Biochemist: The target is a DUF3800 domain-containing protein from Euryarchaeota archaeon RBG_13_57_23.

Target sequence: MPLRLISVSRCFVFVDESGDLGFTKHSSRFVTLAAVLTHYPERLERIPHRIRRRRLKKSIKRVGELKFHNSSPAIRKAVLEMLMDLEDSRIASVTVEKAHGVDCQKRQRKWLYPDMAGQLISEVLRLEPNLRELHLVFDHRPFESSLGSIFDEYIRTMIGDECRRMGRIAPDVSVSRLDSLNSRGLQVADFVAGAINRRHESGDPSYYDIIHDGISAEKTMLL

Starting minibinder: GSGDSGDDAENKAQERPDRIRERALIRLKKKQLKKIKKQQRKVKKREKRLGPGSKLSKKQRKKDKKILKKQKRKLFSMKNFYREILQQIREVRQ

Structural biologist: All structures here are computed, and every effect on binding is a prediction untested by experiment.

Biochemist: The first trial changes I to H at position 20, in the binder's first helix. What happens?

Structural biologist: Predicted affinity falls. I20 packs against the target's Y154, T157 and M158, whereas histidine keeps only M158. The binder's R23 also loses its salt bridge to target D161. Despite new packing elsewhere, a polar ring seems a poor substitute on this largely hydrophobic patch.

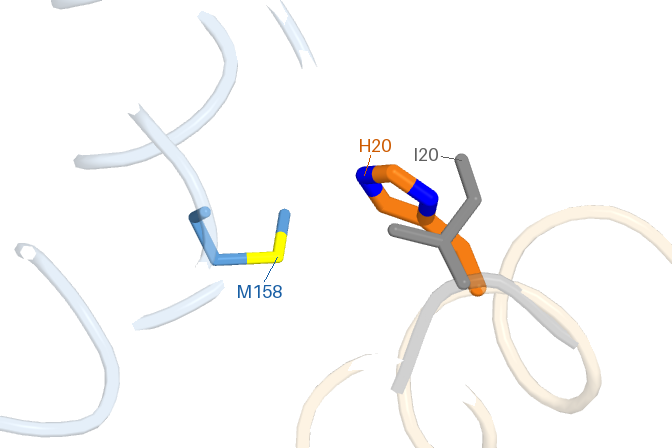
I to H at position 20 near M158, with the old binder overlaid on the new pose; old side chains are gray, new ones orange and target residues blue. These views use one predicted model apiece and draw its polar contacts as dashes; some don't hold up in repeat predictions, and the text doesn't count them.

Biochemist: What about Q to K at position 14 with E to F at position 84?

Structural biologist: The calculation favors the pair, which becomes the incumbent. Position 14 makes no steady target contact either way. On the second helix, E84 has none either, but phenylalanine packs against target S146 and I150, while binder F81 lets go of I150. The added hydrophobic contact probably helps, though neither mutation is tested alone.

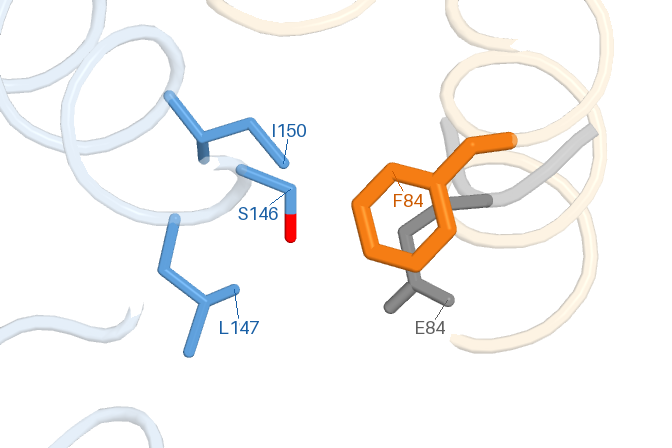
E to F at position 84, with target S146, L147 and I150.

Biochemist: And A to N at position 24 with L to T at position 25?

Structural biologist: Predicted affinity falls sharply, and the binder cannot be placed reliably. In the incumbent, A24 sits against target E153, Y154 and T157, and L25 touches I150. Crowding at 24 or lost hydrophobic surface at 25 could be responsible.

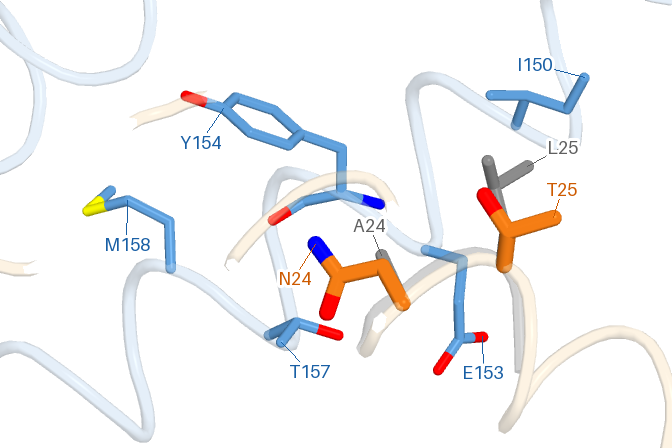
A to N at position 24 and L to T at position 25, overlaid on the earlier pose with target I150, E153, Y154, T157 and M158.

Biochemist: Next comes R to W at position 16 with R to I at position 21.

Structural biologist: That is disfavored by the calculation. Neither residue at 16 engages the target steadily. R21 packs against target W111 and Y154 and forms a salt bridge with D115. Isoleucine keeps the packing but cannot pair with the acid, a plausible cost.

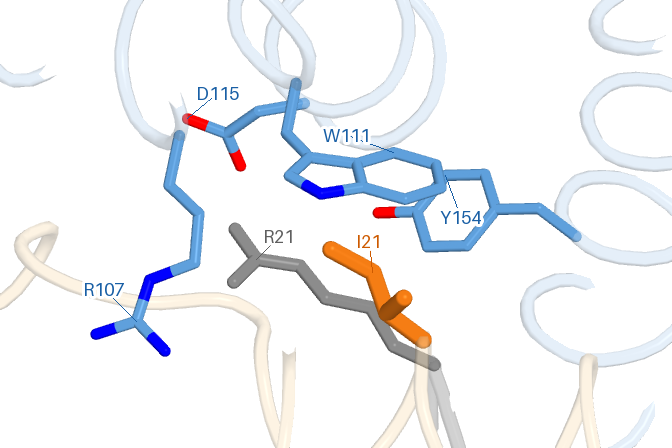
R to I at position 21, with target R107, W111, D115 and Y154.

Biochemist: How does R to I at position 16 fare with R to Y at position 23?

Structural biologist: Predicted affinity falls. Position 16 again lacks steady contact. Tyrosine retains R23's packing on target T157 but gives up the salt bridge to D161. That loss may outweigh relief from the like charge of the target's nearby R164.

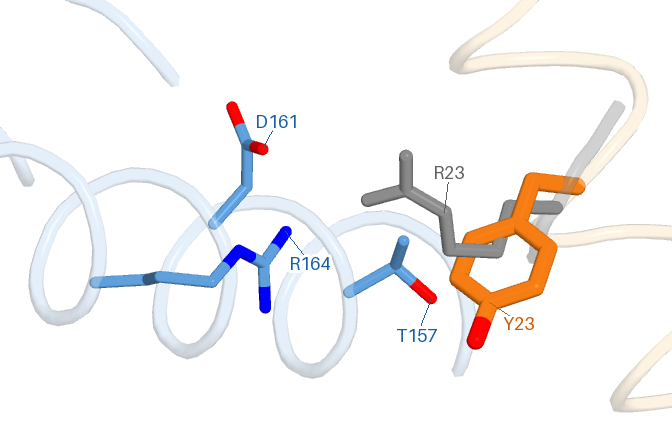
R to Y at position 23, with target T157, D161 and R164.

Biochemist: Take I to K at position 20 with R to H at position 27.

Structural biologist: The calculation strongly disfavors it and gives no trustworthy pose. The incumbent's I20 lies against target Y154, M158 and D161, and R27 forms a salt bridge with E153. Burying a charge at 20 could be costly, but the two effects cannot be separated.

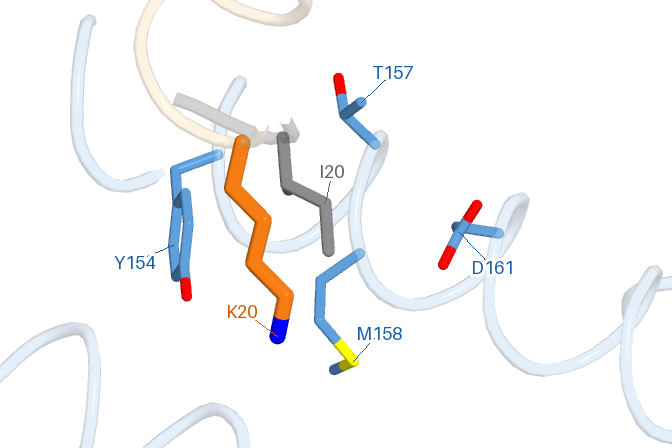
I to K at position 20, overlaid on the earlier pose with target Y154, T157, M158 and D161.

Biochemist: What of L to P at position 25 with E to A at position 91?

Structural biologist: Predicted affinity falls steeply, leaving the binding mode uncertain. Proline replaces the leucine touching target I150 and may distort the first helix. Alanine, meanwhile, cannot make E91's salt bridge with target K110. Either could contribute.

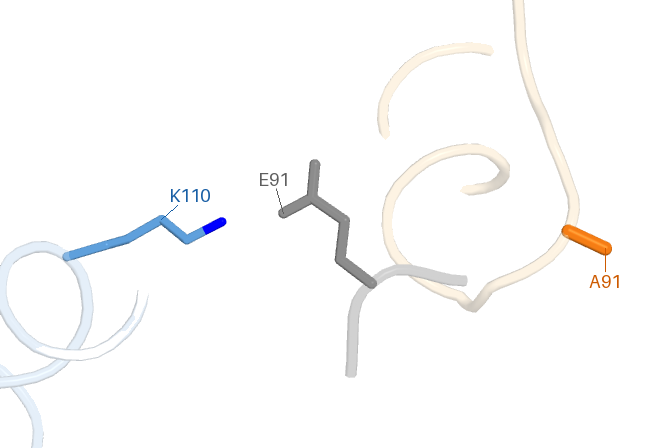
E to A at position 91, overlaid on the earlier pose with target K110.

Biochemist: Now R to I at position 21 with A to P at position 24?

Structural biologist: This is heavily disfavored by the calculation, with no dependable placement. Isoleucine removes the charge that pairs with target D115. Proline, lacking a backbone NH, probably disrupts the helix just where it meets target E153, Y154 and T157.

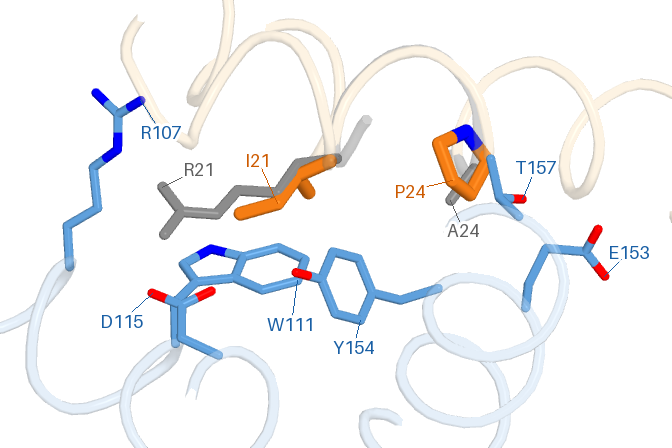
R to I at position 21 and A to P at position 24, overlaid on the earlier pose with target R107, W111, D115, E153, Y154 and T157.

Biochemist: And R to K at position 21 with L to V at position 28?

Structural biologist: Predicted affinity rises, and both mutations join the incumbent. Lysine preserves the contacts with target W111, Y154 and D115 while avoiding arginine's close approach to the positive R107. Valine packs on target I150 and E153 as leucine does, and binder F81 regains I150. Less repulsion may help, but so may a better fit at 28.

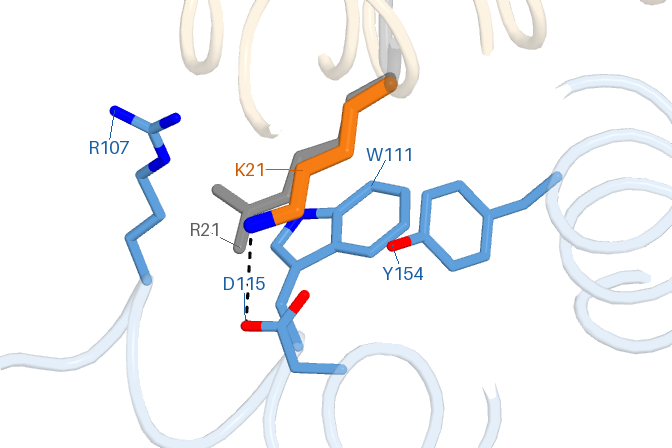
R to K at position 21, with target R107, W111, D115 and Y154.

Biochemist: What does K to F at position 21 do?

Structural biologist: Predicted affinity falls a long way, and the binder shifts. The ring packs against target W111, Y154 and I150, but the D115 salt bridge disappears, as do binder R16's bridges to D161 and E162. Extra hydrophobic contact apparently cannot replace the charge pairing.

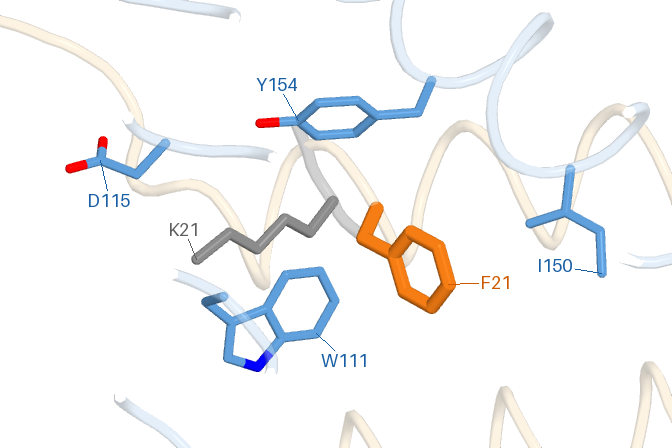
K to F at position 21, with target W111, D115, I150 and Y154.

Biochemist: Then K to I at position 21 with R to A at position 23?

Structural biologist: The calculation disfavors them. Isoleucine still meets target W111 and Y154, while alanine only grazes T157. The salt bridges to target D115 and D161 are both gone, which likely explains the decline.

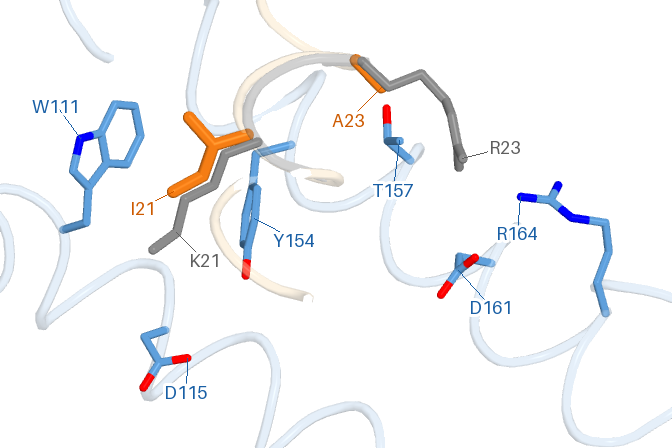
K to I at position 21 and R to A at position 23, with target W111, D115, Y154, T157, D161 and R164.

Biochemist: How about A to L at position 24?

Structural biologist: There is a large fall in predicted affinity. Leucine touches target E153 and Y154 just as alanine does, but the binder's R23, L25 and R27 lose their packing on T157, I150 and E153, respectively. I infer that the extra bulk props the helices apart.

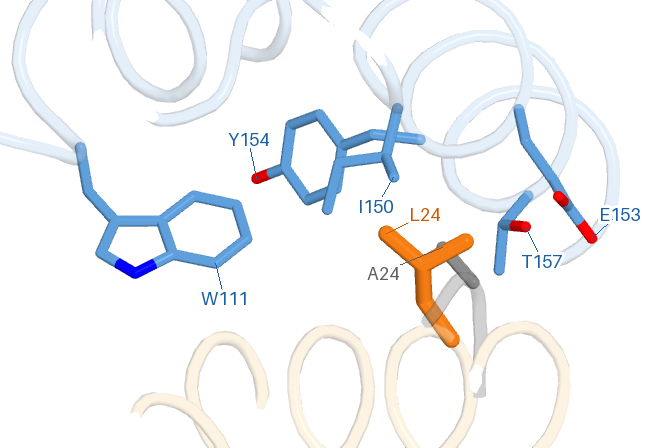
A to L at position 24, with target W111, I150, E153, Y154 and T157.

Biochemist: And R to M at position 27?

Structural biologist: Predicted affinity is essentially unchanged, so the incumbent stays. Methionine keeps arginine's packing against target E153 but drops its hydrogen bond to T157, suggesting that bond adds little.

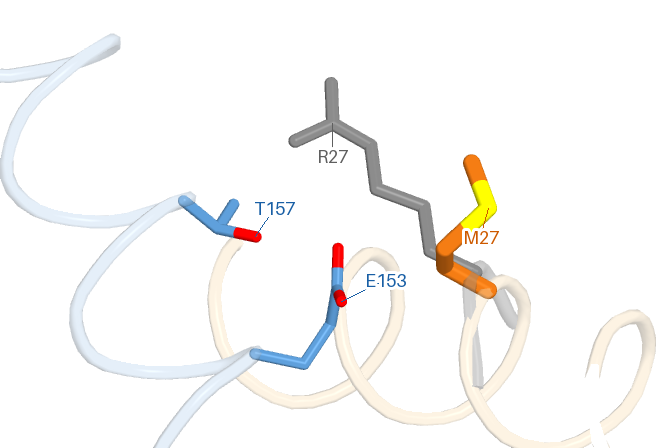
R to M at position 27, with target E153 and T157.

Biochemist: What happens with P to R at position 17?

Structural biologist: The calculation favors it, making this the new incumbent. Proline has no steady target contact, and arginine only brushes target D115, Q119 and Y154. Such light contacts hardly explain the gain. Removing proline may steady the first helix, or a positive charge near D115 may help.

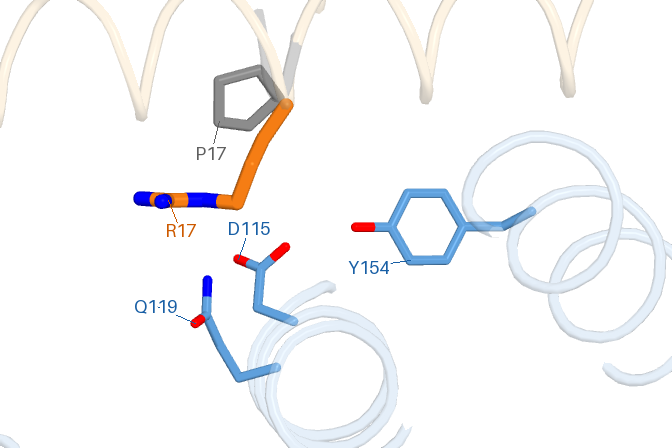
P to R at position 17, with target D115, Q119 and Y154.

Biochemist: Consider K to E at position 14 with A to I at position 24.

Structural biologist: Predicted affinity falls markedly. Position 14 remains without steady contact. Isoleucine adds target T157 to alanine's contacts with E153 and Y154, but binder V28 loses E153, and Q88 loses its hydrogen bond to target K110. Crowding at 24 would fit the leucine result, although the charge reversal may also matter.

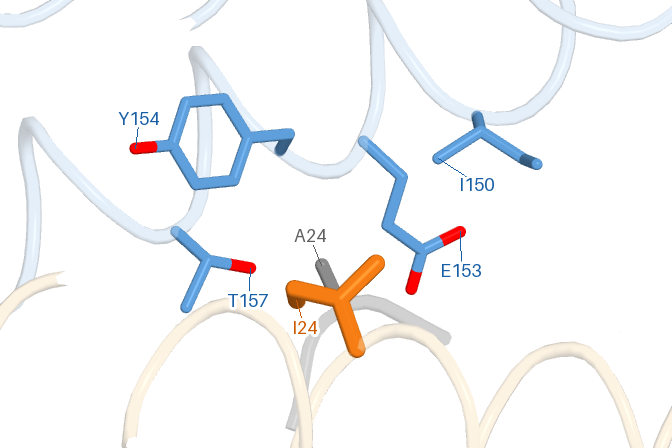
A to I at position 24, with target I150, E153, Y154 and T157.

Biochemist: What about R to E at position 27?

Structural biologist: Predicted affinity holds about level, and the incumbent keeps R27. Glutamate still packs against target E153, despite trading a salt bridge for like-charge proximity and losing the T157 hydrogen bond. Charge seems to matter little here.

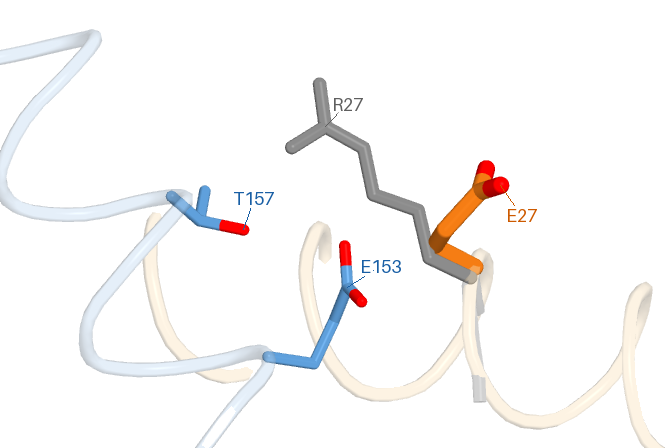
R to E at position 27, with target E153 and T157.

Biochemist: And K to V at position 21 with R to W at position 23?

Structural biologist: The pair is disfavored by the calculation. Valine packs on target W111 and Y154, and tryptophan on T157 and D161, but both original salt bridges vanish. Binder R17 takes over the pairing with D115, apparently without making up the loss.

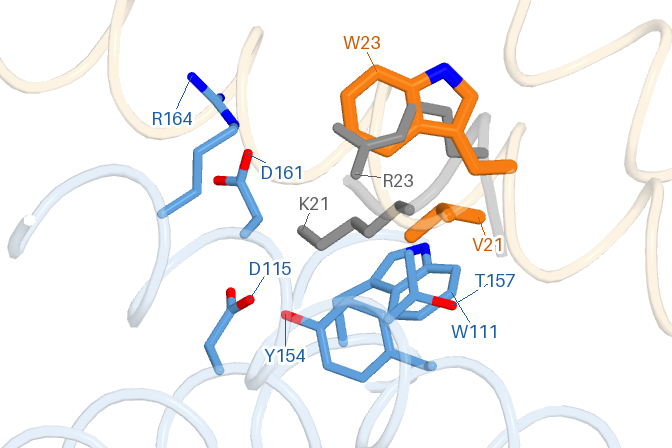
K to V at position 21 and R to W at position 23, with target W111, D115, Y154, T157, D161 and R164.

Biochemist: Which design comes out best overall?

Structural biologist: The one carrying K14, R17, K21, V28 and F84. Its predicted affinity is far above the starting design's, and its interface is modeled with confidence.

Final sequence: GSGDSGDDAENKAKERRDRIKERALIRVKKKQLKKIKKQQRKVKKREKRLGPGSKLSKKQRKKDKKILKKQKRKLFSMKNFYRFILQQIREVRQ

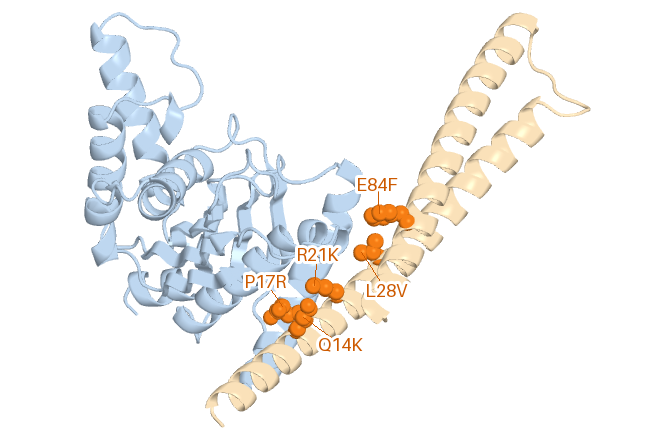
The final complex, with the target pale blue, the binder pale orange and side chains that differ from the start as orange spheres.

Biochemist: So what does this target want from a binder?

Structural biologist: The predictions favor hydrophobic packing flanked by salt bridges. Binder I20 covers target Y154 and M158, while L25, V28, F81 and F84 gather around I150. Position 24 appears to need a very small residue, alanine, against target E153 and Y154.

At 21, they favor a long, positive side chain that lies along target W111 and Y154 and reaches D115. Arginine at 23 pairs with target D161, though its replacements always come with another mutation. Arginine is preferred to proline at 17, while 27 tolerates positive, neutral or negative side chains.

The calculations argue against bulk at 24, polar residues at 20, proline in the contact helix, and trading the charges at 21 and 23 for hydrophobic packing.